The target is a DUF2383 domain-containing protein from Eubacteriales.

Target sequence: MDNSTKKLLEECSVGCKMGIESMEQVQHHVTDTKIAATIEKSCSKHKELEEEISKILLRAGQPEKEPGVMVSTFSWMTTGVKMMTGEDENKQAVKIIMNGCNMGTQSITEAMHQCKDASSESISIAKKLIGMEENLRDDMQKYL

Starting minibinder sequence: MSEEERAAWRVALFWVWWDAYRRGKDFPPTDEEEAERFLSDPDNERAFRAALERARDFVEDLKQ

Structure prediction before any mutation:
């Protein structure tokens, strides 16, 4: 596996893992059933894509980068914010998820620009992930 | 420091740290000494200052 393909897949894997963690944490505070269903559907899609990436990396003998203890940093950040706001946890969750989608789209787009000679398979995965982030953002936007 | 400013501080640090982490620069998340060391780099401090303004806006928006 060449370095560009490895780098792009690792960024996609890390993006999926952070997205999954973010969605699982904010979902604890969601009471609207339509919002909850939207988050769960996207979380499942992210898990499926992450599993696909993991298999590709494993077959190529490449260790994947674990989100590790750094995933708890998201919880530390949101705990401070949650204590300040008290009224509409559904809209708070929507805004947090939309921000995460924007961060993910920007991150993967930058990775694709840096990894232009990556395999067509890895580029297709990155485009799929960007599309998933854009769809989730658009779905969440309706609940603002 | 107010709770709002502390929250904005945390958000900004998370954004700047996330950008470094995804690019392969491992960074422990919970040590004040490591945070100070991270921000002692002028490029990181500049990125944090820029992120802090956006983080203040984000935190204010979450209150609405």
């Amino acid at each position: 596996m060449d370095n560009s393909t490895k780098k792009l897949l690792e960024e996609c894997s890390v993006g999926c893992k952070m997205g999954i963690e973010s969605m699982e944490q904010v979902q604890h505070h969601v009471t609207d059933t339509k919002i909850a269903a939207t988050i769960e559907k996207s979380c499942s899609k992210h898990k499926e894509l992450e599993e696909e990436i993991s298999k590709i990396l494993l077959r190529a003998g490449q260790p994947e980068k674990e989100p590790g203890v750094m995933v708890s940093t998201f919880s530390w950040m949101t705990t401070g914010v949650k204590m300040m706001t008290g009224e509409d946890e559904n809209k708070q969750a929507v805004k947090i998820i939309m921000n995460g989608c924007n961060m993910g789209t920007q991150s993967i787009t930058e990775a694709m620009h840096q990894c232009k000679d990556a395999s067509s398979e890895s580029i297709s995965i990155a485009k799929k992930l960007i599309g998933m982030e854009e769809n989730l953002r658009d779905d969440m936007q309706k609940y603002l | 420091m107010s709770e709002e400013e502390r929250a904005a501080w945390r958000v900004a640090l998370f954004w700047v740290w996330w950008d470094a982490y995804r690019r392969g620069k491992d960074f422990p998340p919970t040590d004040e000494e490591e945070a100070e060391r991270f921000l002692s780099d002028p490029d990181n401090e500049r990125a944090f200052r820029a992120a802090l303004e956006r983080a203040r806006d984000f935190v204010e928006d979450l209150k609405q």

Every structure and effect on binding here is a structure prediction model's presumably reasonable guess, and none has been measured.

What happens if we change the binder's arginine 22 to glutamate?

Prediction: Binding is expected to weaken, so the starting design remains our baseline for comparison. Arg22, on the binder's first helix, forms salt bridges with the target's Glu11 and Glu110 and a hydrogen bond with its Ser107. The mutant cannot be placed reliably, but a negative charge between two glutamates would probably be repelled.

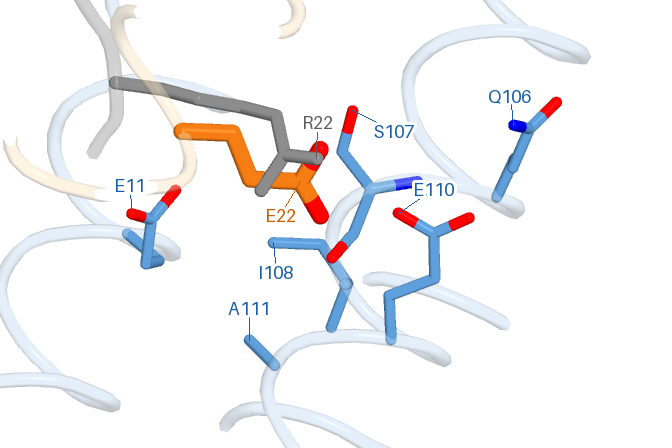
Arginine 22 to glutamate, with the old side chain gray, the new one orange and target residues, including Glu11, Ser107 and Glu110, blue. In every panel, a dashed line is a polar contact in that particular model; some don't hold up in repeat predictions, and the text doesn't count them.

How about lysine 63 to leucine, on the binder's third helix?

Prediction: This edit is predicted to diminish binding sharply. Lys63 rests against the target's Met84, which might seem a natural partner for leucine. The mutant has no dependable bound structure, and that original contact does not explain the loss.

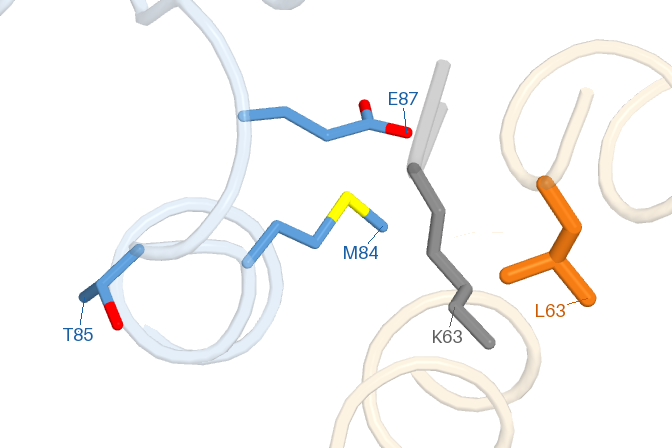
Lysine 63 to leucine, near the target's Met84, Thr85 and Glu87.

Suppose the binder takes two edits, arginine 10 to methionine and valine 59 to tyrosine. What follows?

Prediction: Computed affinity decreases greatly. In the baseline, Arg10 lies against the target's Trp76 and hydrogen-bonds to its backbone, while Val59 meets the target's Met84. Methionine's side chain cannot donate that bond, and tyrosine may be too bulky, but the mutant's placement is uncertain and either edit could be responsible.

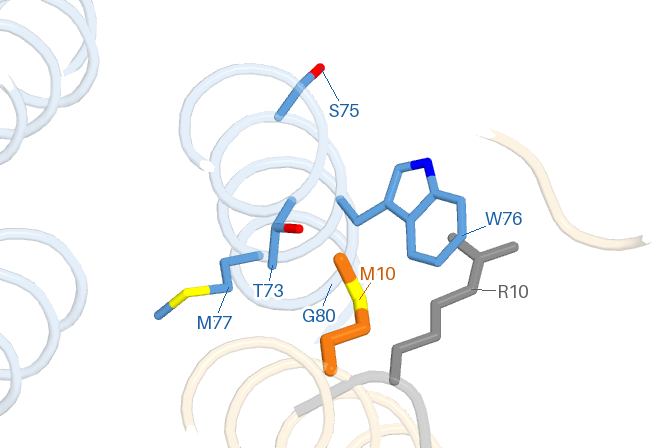
Arginine 10 to methionine, beside the target's Trp76, Met77 and Gly80.

What of phenylalanine 58 to threonine with leucine 62 to isoleucine, both on the third helix?

Prediction: The mutant is far inferior by the score. Phe58 covers the target's Ile96 and Asn99, and Leu62 lies along its Gln92 and Lys95. Both replacements branch close to the backbone and may reach this surface poorly, though there is no trustworthy model of the complex to confirm it.

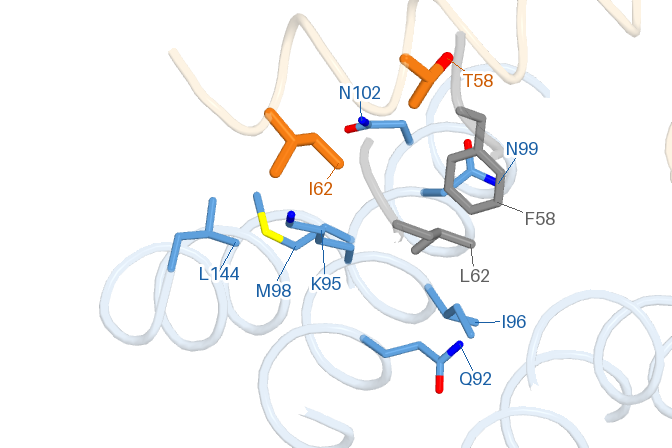
Phenylalanine 58 to threonine and leucine 62 to isoleucine, overlaid on the baseline's pose near the target's Gln92, Lys95, Ile96 and Asn99.

How does the binder fare with arginine 22 to tyrosine?

Prediction: Modelled binding is much weaker. Tyrosine can form hydrogen bonds, but it has no positive charge to pair with the target's Glu11 and Glu110. Losing those salt bridges is a likely cause, although where the ring would sit is unclear.

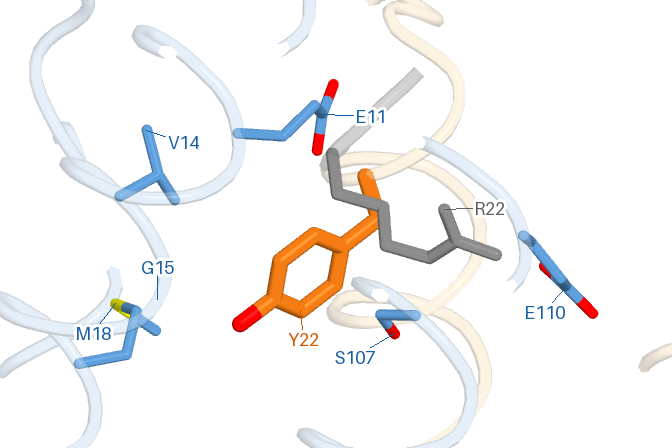
Arginine 22 to tyrosine, among the target's Glu11, Val14, Ser107 and Glu110.

And a small polar residue there, arginine 22 to threonine?

Prediction: Binding is computed to be greatly reduced. No convincing complex emerges, and threonine, short and neutral, cannot replace the salt bridges. Acidic, aromatic and small polar replacements all lose ground, suggesting that this acidic patch favors a long, positively charged side chain.

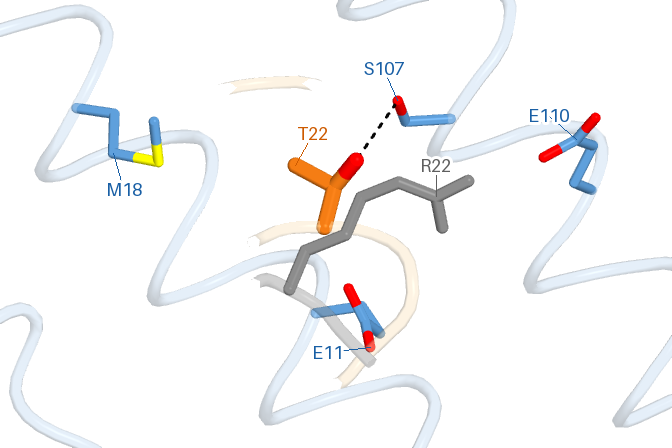
Arginine 22 to threonine, facing the target's Glu11, Ser107 and Glu110.

What would you expect from phenylalanine 14 to methionine, midway along the first helix?

Prediction: There is a large decrease in expected affinity. The binder's Phe14 nestles among the target's Met18, Thr73, Phe74 and Met77. The mutant's contacts are uncertain, but flexible methionine, although hydrophobic, probably fills this space less well than a broad, rigid ring.

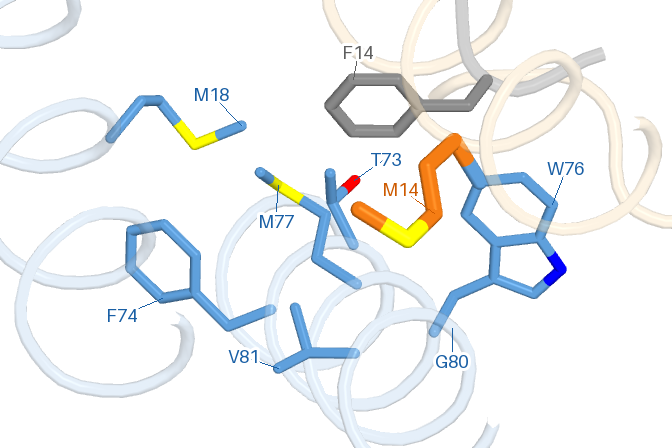
Phenylalanine 14 to methionine, amid the target's Met18, Thr73, Phe74 and Met77.

What does tryptophan 9 to arginine do on the same helix?

Prediction: It is predicted to boost binding, and this mutant becomes the baseline. Neither residue touches the target consistently. Elsewhere, the binder's Phe14 gains contact with the target's Met103, its Trp18 hydrogen-bonds to the target's Ser107, and its Pro28 meets the target's Thr73. The effect seems indirect, and the contacts do not reveal how it arises.

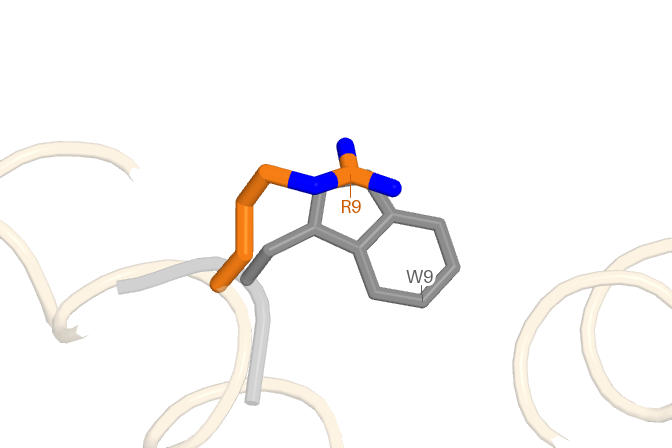
Tryptophan 9 to arginine, with no target residue near enough to draw.

What if we change the binder's tryptophan 17 to histidine?

Prediction: Modelled binding is weaker, and the edit is not kept. Trp17 spans the target's Val69, Met70 and Thr73, whereas the smaller His17 reaches only Met70. The binder's Phe14 and Trp18 gain contact with that methionine, but its Pro29 leaves the target's Trp76. The gains apparently fail to repay the lost coverage.

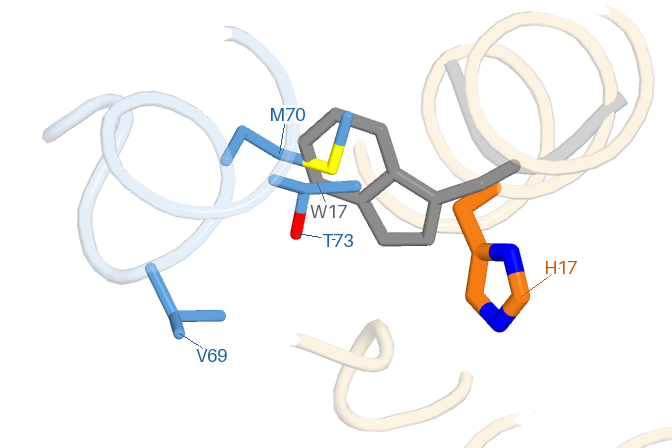
Tryptophan 17 to histidine, beside the target's Val69, Met70 and Thr73.

How about proline 29 to leucine, in the loop after the first helix?

Prediction: Computed affinity increases greatly, so Leu29 joins Arg9 in the baseline. Pro29 touches only the target's Trp76. Leu29 keeps that contact, leans on the target's Thr73 as the binder's Pro28 leaves it, and hydrogen-bonds to that threonine through its own backbone. Replacing proline frees a backbone NH and relaxes the loop's geometry, which plausibly allows the bond.

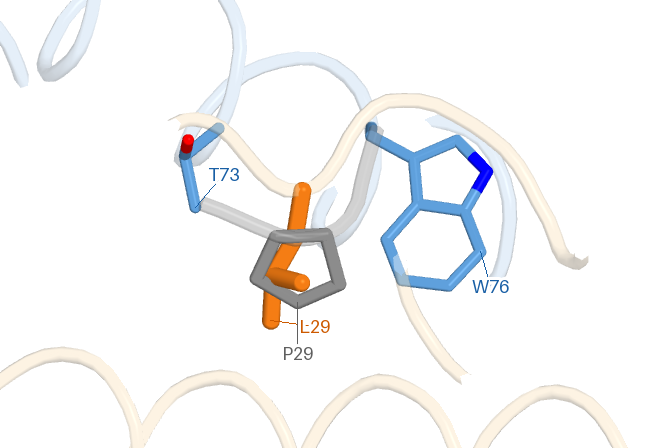
Proline 29 to leucine, next to the target's Thr73 and Trp76.

What comes of pairing arginine 10 to isoleucine with phenylalanine 14 to isoleucine?

Prediction: The pair is predicted to diminish binding severely. The binder's Ile10 still touches the target's Trp76, Met77 and Gly80, but loses the hydrogen bond to the Trp76 backbone. Its Ile14 keeps the target's Met77 while giving up Met18, Thr73, Phe74 and Met103. Both losses may matter, and we cannot separate them.

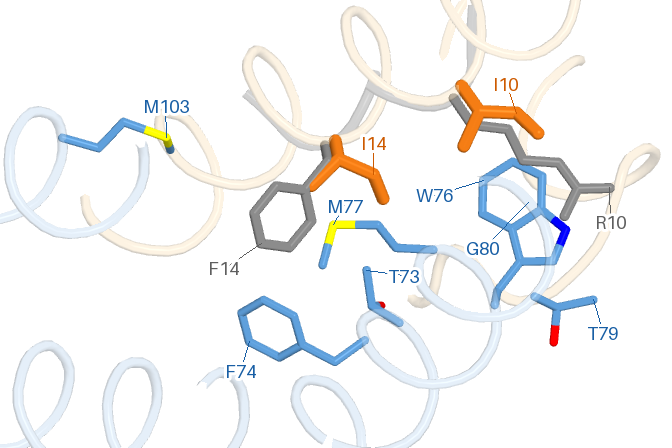
Arginine 10 to isoleucine and phenylalanine 14 to isoleucine, with the target's Phe74, Trp76, Met77 and Met103.

Where does leucine 29 to valine, together with leucine 62 to lysine, leave us?

Prediction: Expected binding is much reduced. The binder's Val29 retains the backbone bond to the target's Thr73 but no longer nestles against it. Leu62 sits against the target's Val81, Gln92 and Lys95, while Lys62 only grazes that region, and the binder's Asp61 loses its salt bridge to Lys95. Repulsion between the lysines may add to the poorer loop packing.

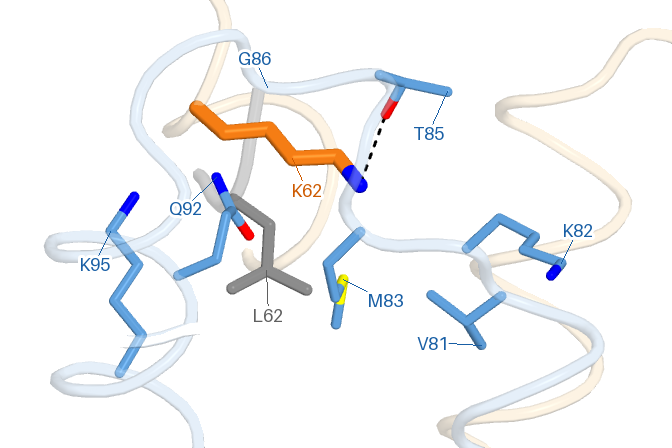
Leucine 62 to lysine, near the target's Val81, Thr85, Gln92 and Lys95.

Now take arginine 10 to serine with leucine 29 to phenylalanine. Which way does it go?

Prediction: By the score, this mutant is far inferior. The binder's short Ser10 still touches the target's Trp76, but loses the hydrogen bond and the contacts with Met77 and Gly80. Its Phe29, like valine, keeps the backbone bond to the target's Thr73 without the packing. Lost reach and altered fit could both contribute.

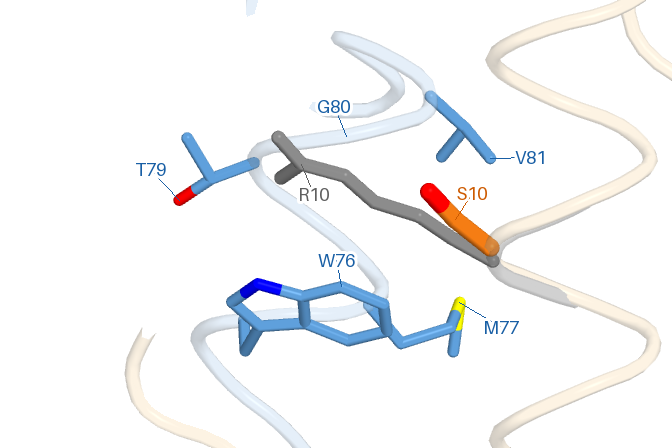
Arginine 10 to serine, opposite the target's Trp76, Met77 and Gly80.

What about phenylalanine 14 to isoleucine alongside aspartate 61 to tryptophan?

Prediction: Modelled affinity decreases steeply. The binder's Ile14 holds the target's Phe74 and Met77 but misses Met18, Thr73 and Met103. Its Trp61 keeps a backbone hydrogen bond to the target's Lys95 but, being neutral, forfeits the salt bridge. Each edit removes an interaction, so neither can take all the blame.

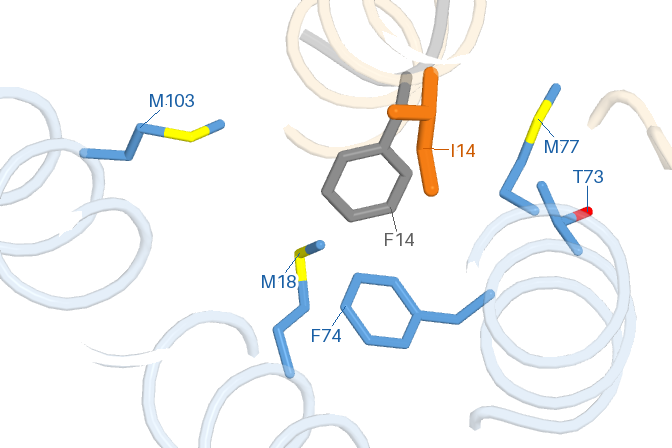
Phenylalanine 14 to isoleucine, among the target's Met18, Phe74, Met77 and Met103.

How does tryptophan 17 to histidine fare when combined with threonine 30 to alanine, in the loop?

Prediction: Computed binding is improved, and both edits enter the baseline. His17 preserves Trp17's contacts with the target's Met70 and Thr73 and adds a hydrogen bond to Thr73. Ala30 stays against the target's Ser72 but loses a backbone bond to its Trp76. Histidine's new bond, absent when this edit was made alone, may explain the reversal. However, the binder now also carries Leu29 and Ala30, so histidine's share is unknown.

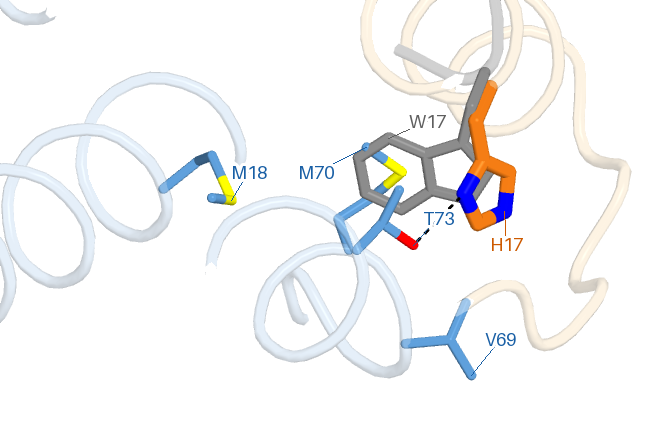
Tryptophan 17 to histidine, with the target's Met18, Val69, Met70 and Thr73.

What happens with phenylalanine 14 to glutamine?

Prediction: Binding is predicted to be far weaker. The binder's Phe14 now contacts the target's Met70, Thr73, Phe74, Met77 and Met103, of which Gln14 retains only Met77. The start of the first helix also loses touch with the target's Val81 and Met84. A polar amide seems a poor substitute for a ring in this greasy pocket.

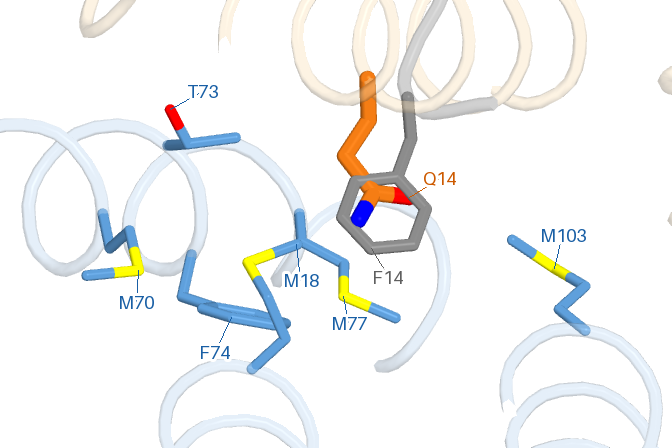
Phenylalanine 14 to glutamine, surrounded by the target's Met70, Phe74, Met77 and Met103.

And the binder's arginine 10 to histidine?

Prediction: Expected affinity decreases. His10 still lies against the target's Trp76, Met77 and Gly80, and even hydrogen-bonds to Trp76, though no longer to its backbone. The binder's Leu29 also loses its packing against the target's Thr73. Arginine's reach to that backbone may be what counts, consistent with the other mutants at this position.

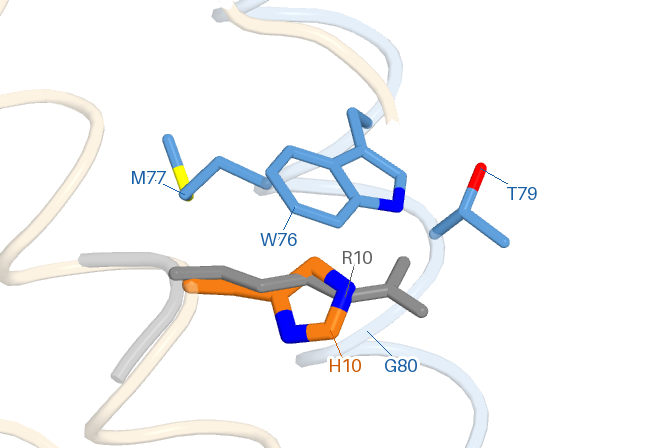
Arginine 10 to histidine, against the target's Trp76, Met77 and Gly80.

What do leucine 29 to lysine and lysine 63 to arginine do together?

Prediction: They are predicted to diminish binding greatly, and the baseline stands. The binder's Arg63 keeps the contact with the target's Met84. Its Lys29, however, leaves the target's Thr73 and merely brushes Val69, while His17 and Ala30 lose their respective holds on the target's Thr73 and Ser72. This suggests a disturbed loop, although the edits are not tested separately.

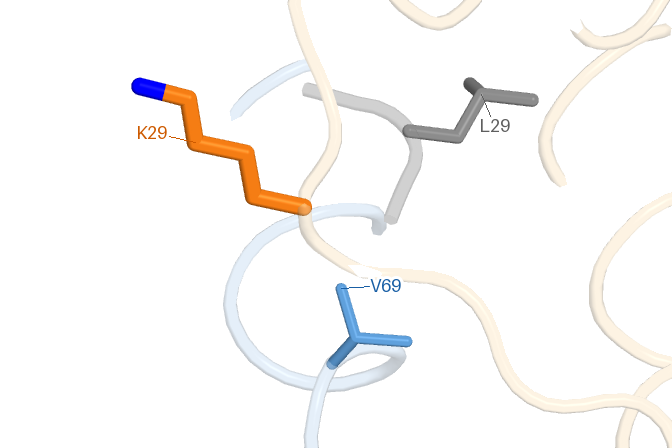
Leucine 29 to lysine near the target's Val69, with the baseline binder overlaid on the mutant's pose.

The best design overall carries tryptophan 9 to arginine, tryptophan 17 to histidine, proline 29 to leucine and threonine 30 to alanine. Its predicted binding is much stronger than the starting design's, and its interface is modelled with confidence.

Final sequence: MSEEERAARRVALFWVHWDAYRRGKDFPLADEEEAERFLSDPDNERAFRAALERARDFVEDLKQ

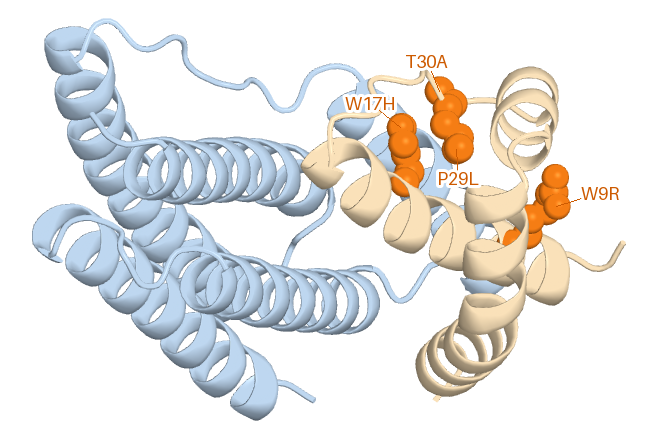
The final complex, with the target pale blue, the binder pale orange and side chains that differ from the start as orange spheres.

So what does this target want from a binder? On the first helix, the predictions favor an aromatic Phe14 in the target's methionine-rich pocket, flanked by two long arginines: Arg10 to reach the backbone of the target's Trp76, and Arg22 to pair with its Glu11 and Glu110. In the loop, they favor Leu29, offering both a backbone hydrogen bond and a hydrophobic side chain to the target's Thr73. The binder's His17 is favored in the company of Leu29 and Ala30, and arginine is preferred to tryptophan at position 9, away from the interface.

On the third helix, where the evidence comes mostly from paired edits, the predictions support keeping hydrophobic Phe58, Val59 and Leu62, with Asp61 beside the target's Lys95 and Lys63 beside its Met84. They argue against removing the ring at binder position 14, replacing the arginine at 10 or 22, putting lysine at 29 or 62, and assuming, as at 63, that a greasier side chain must suit a hydrophobic neighbor.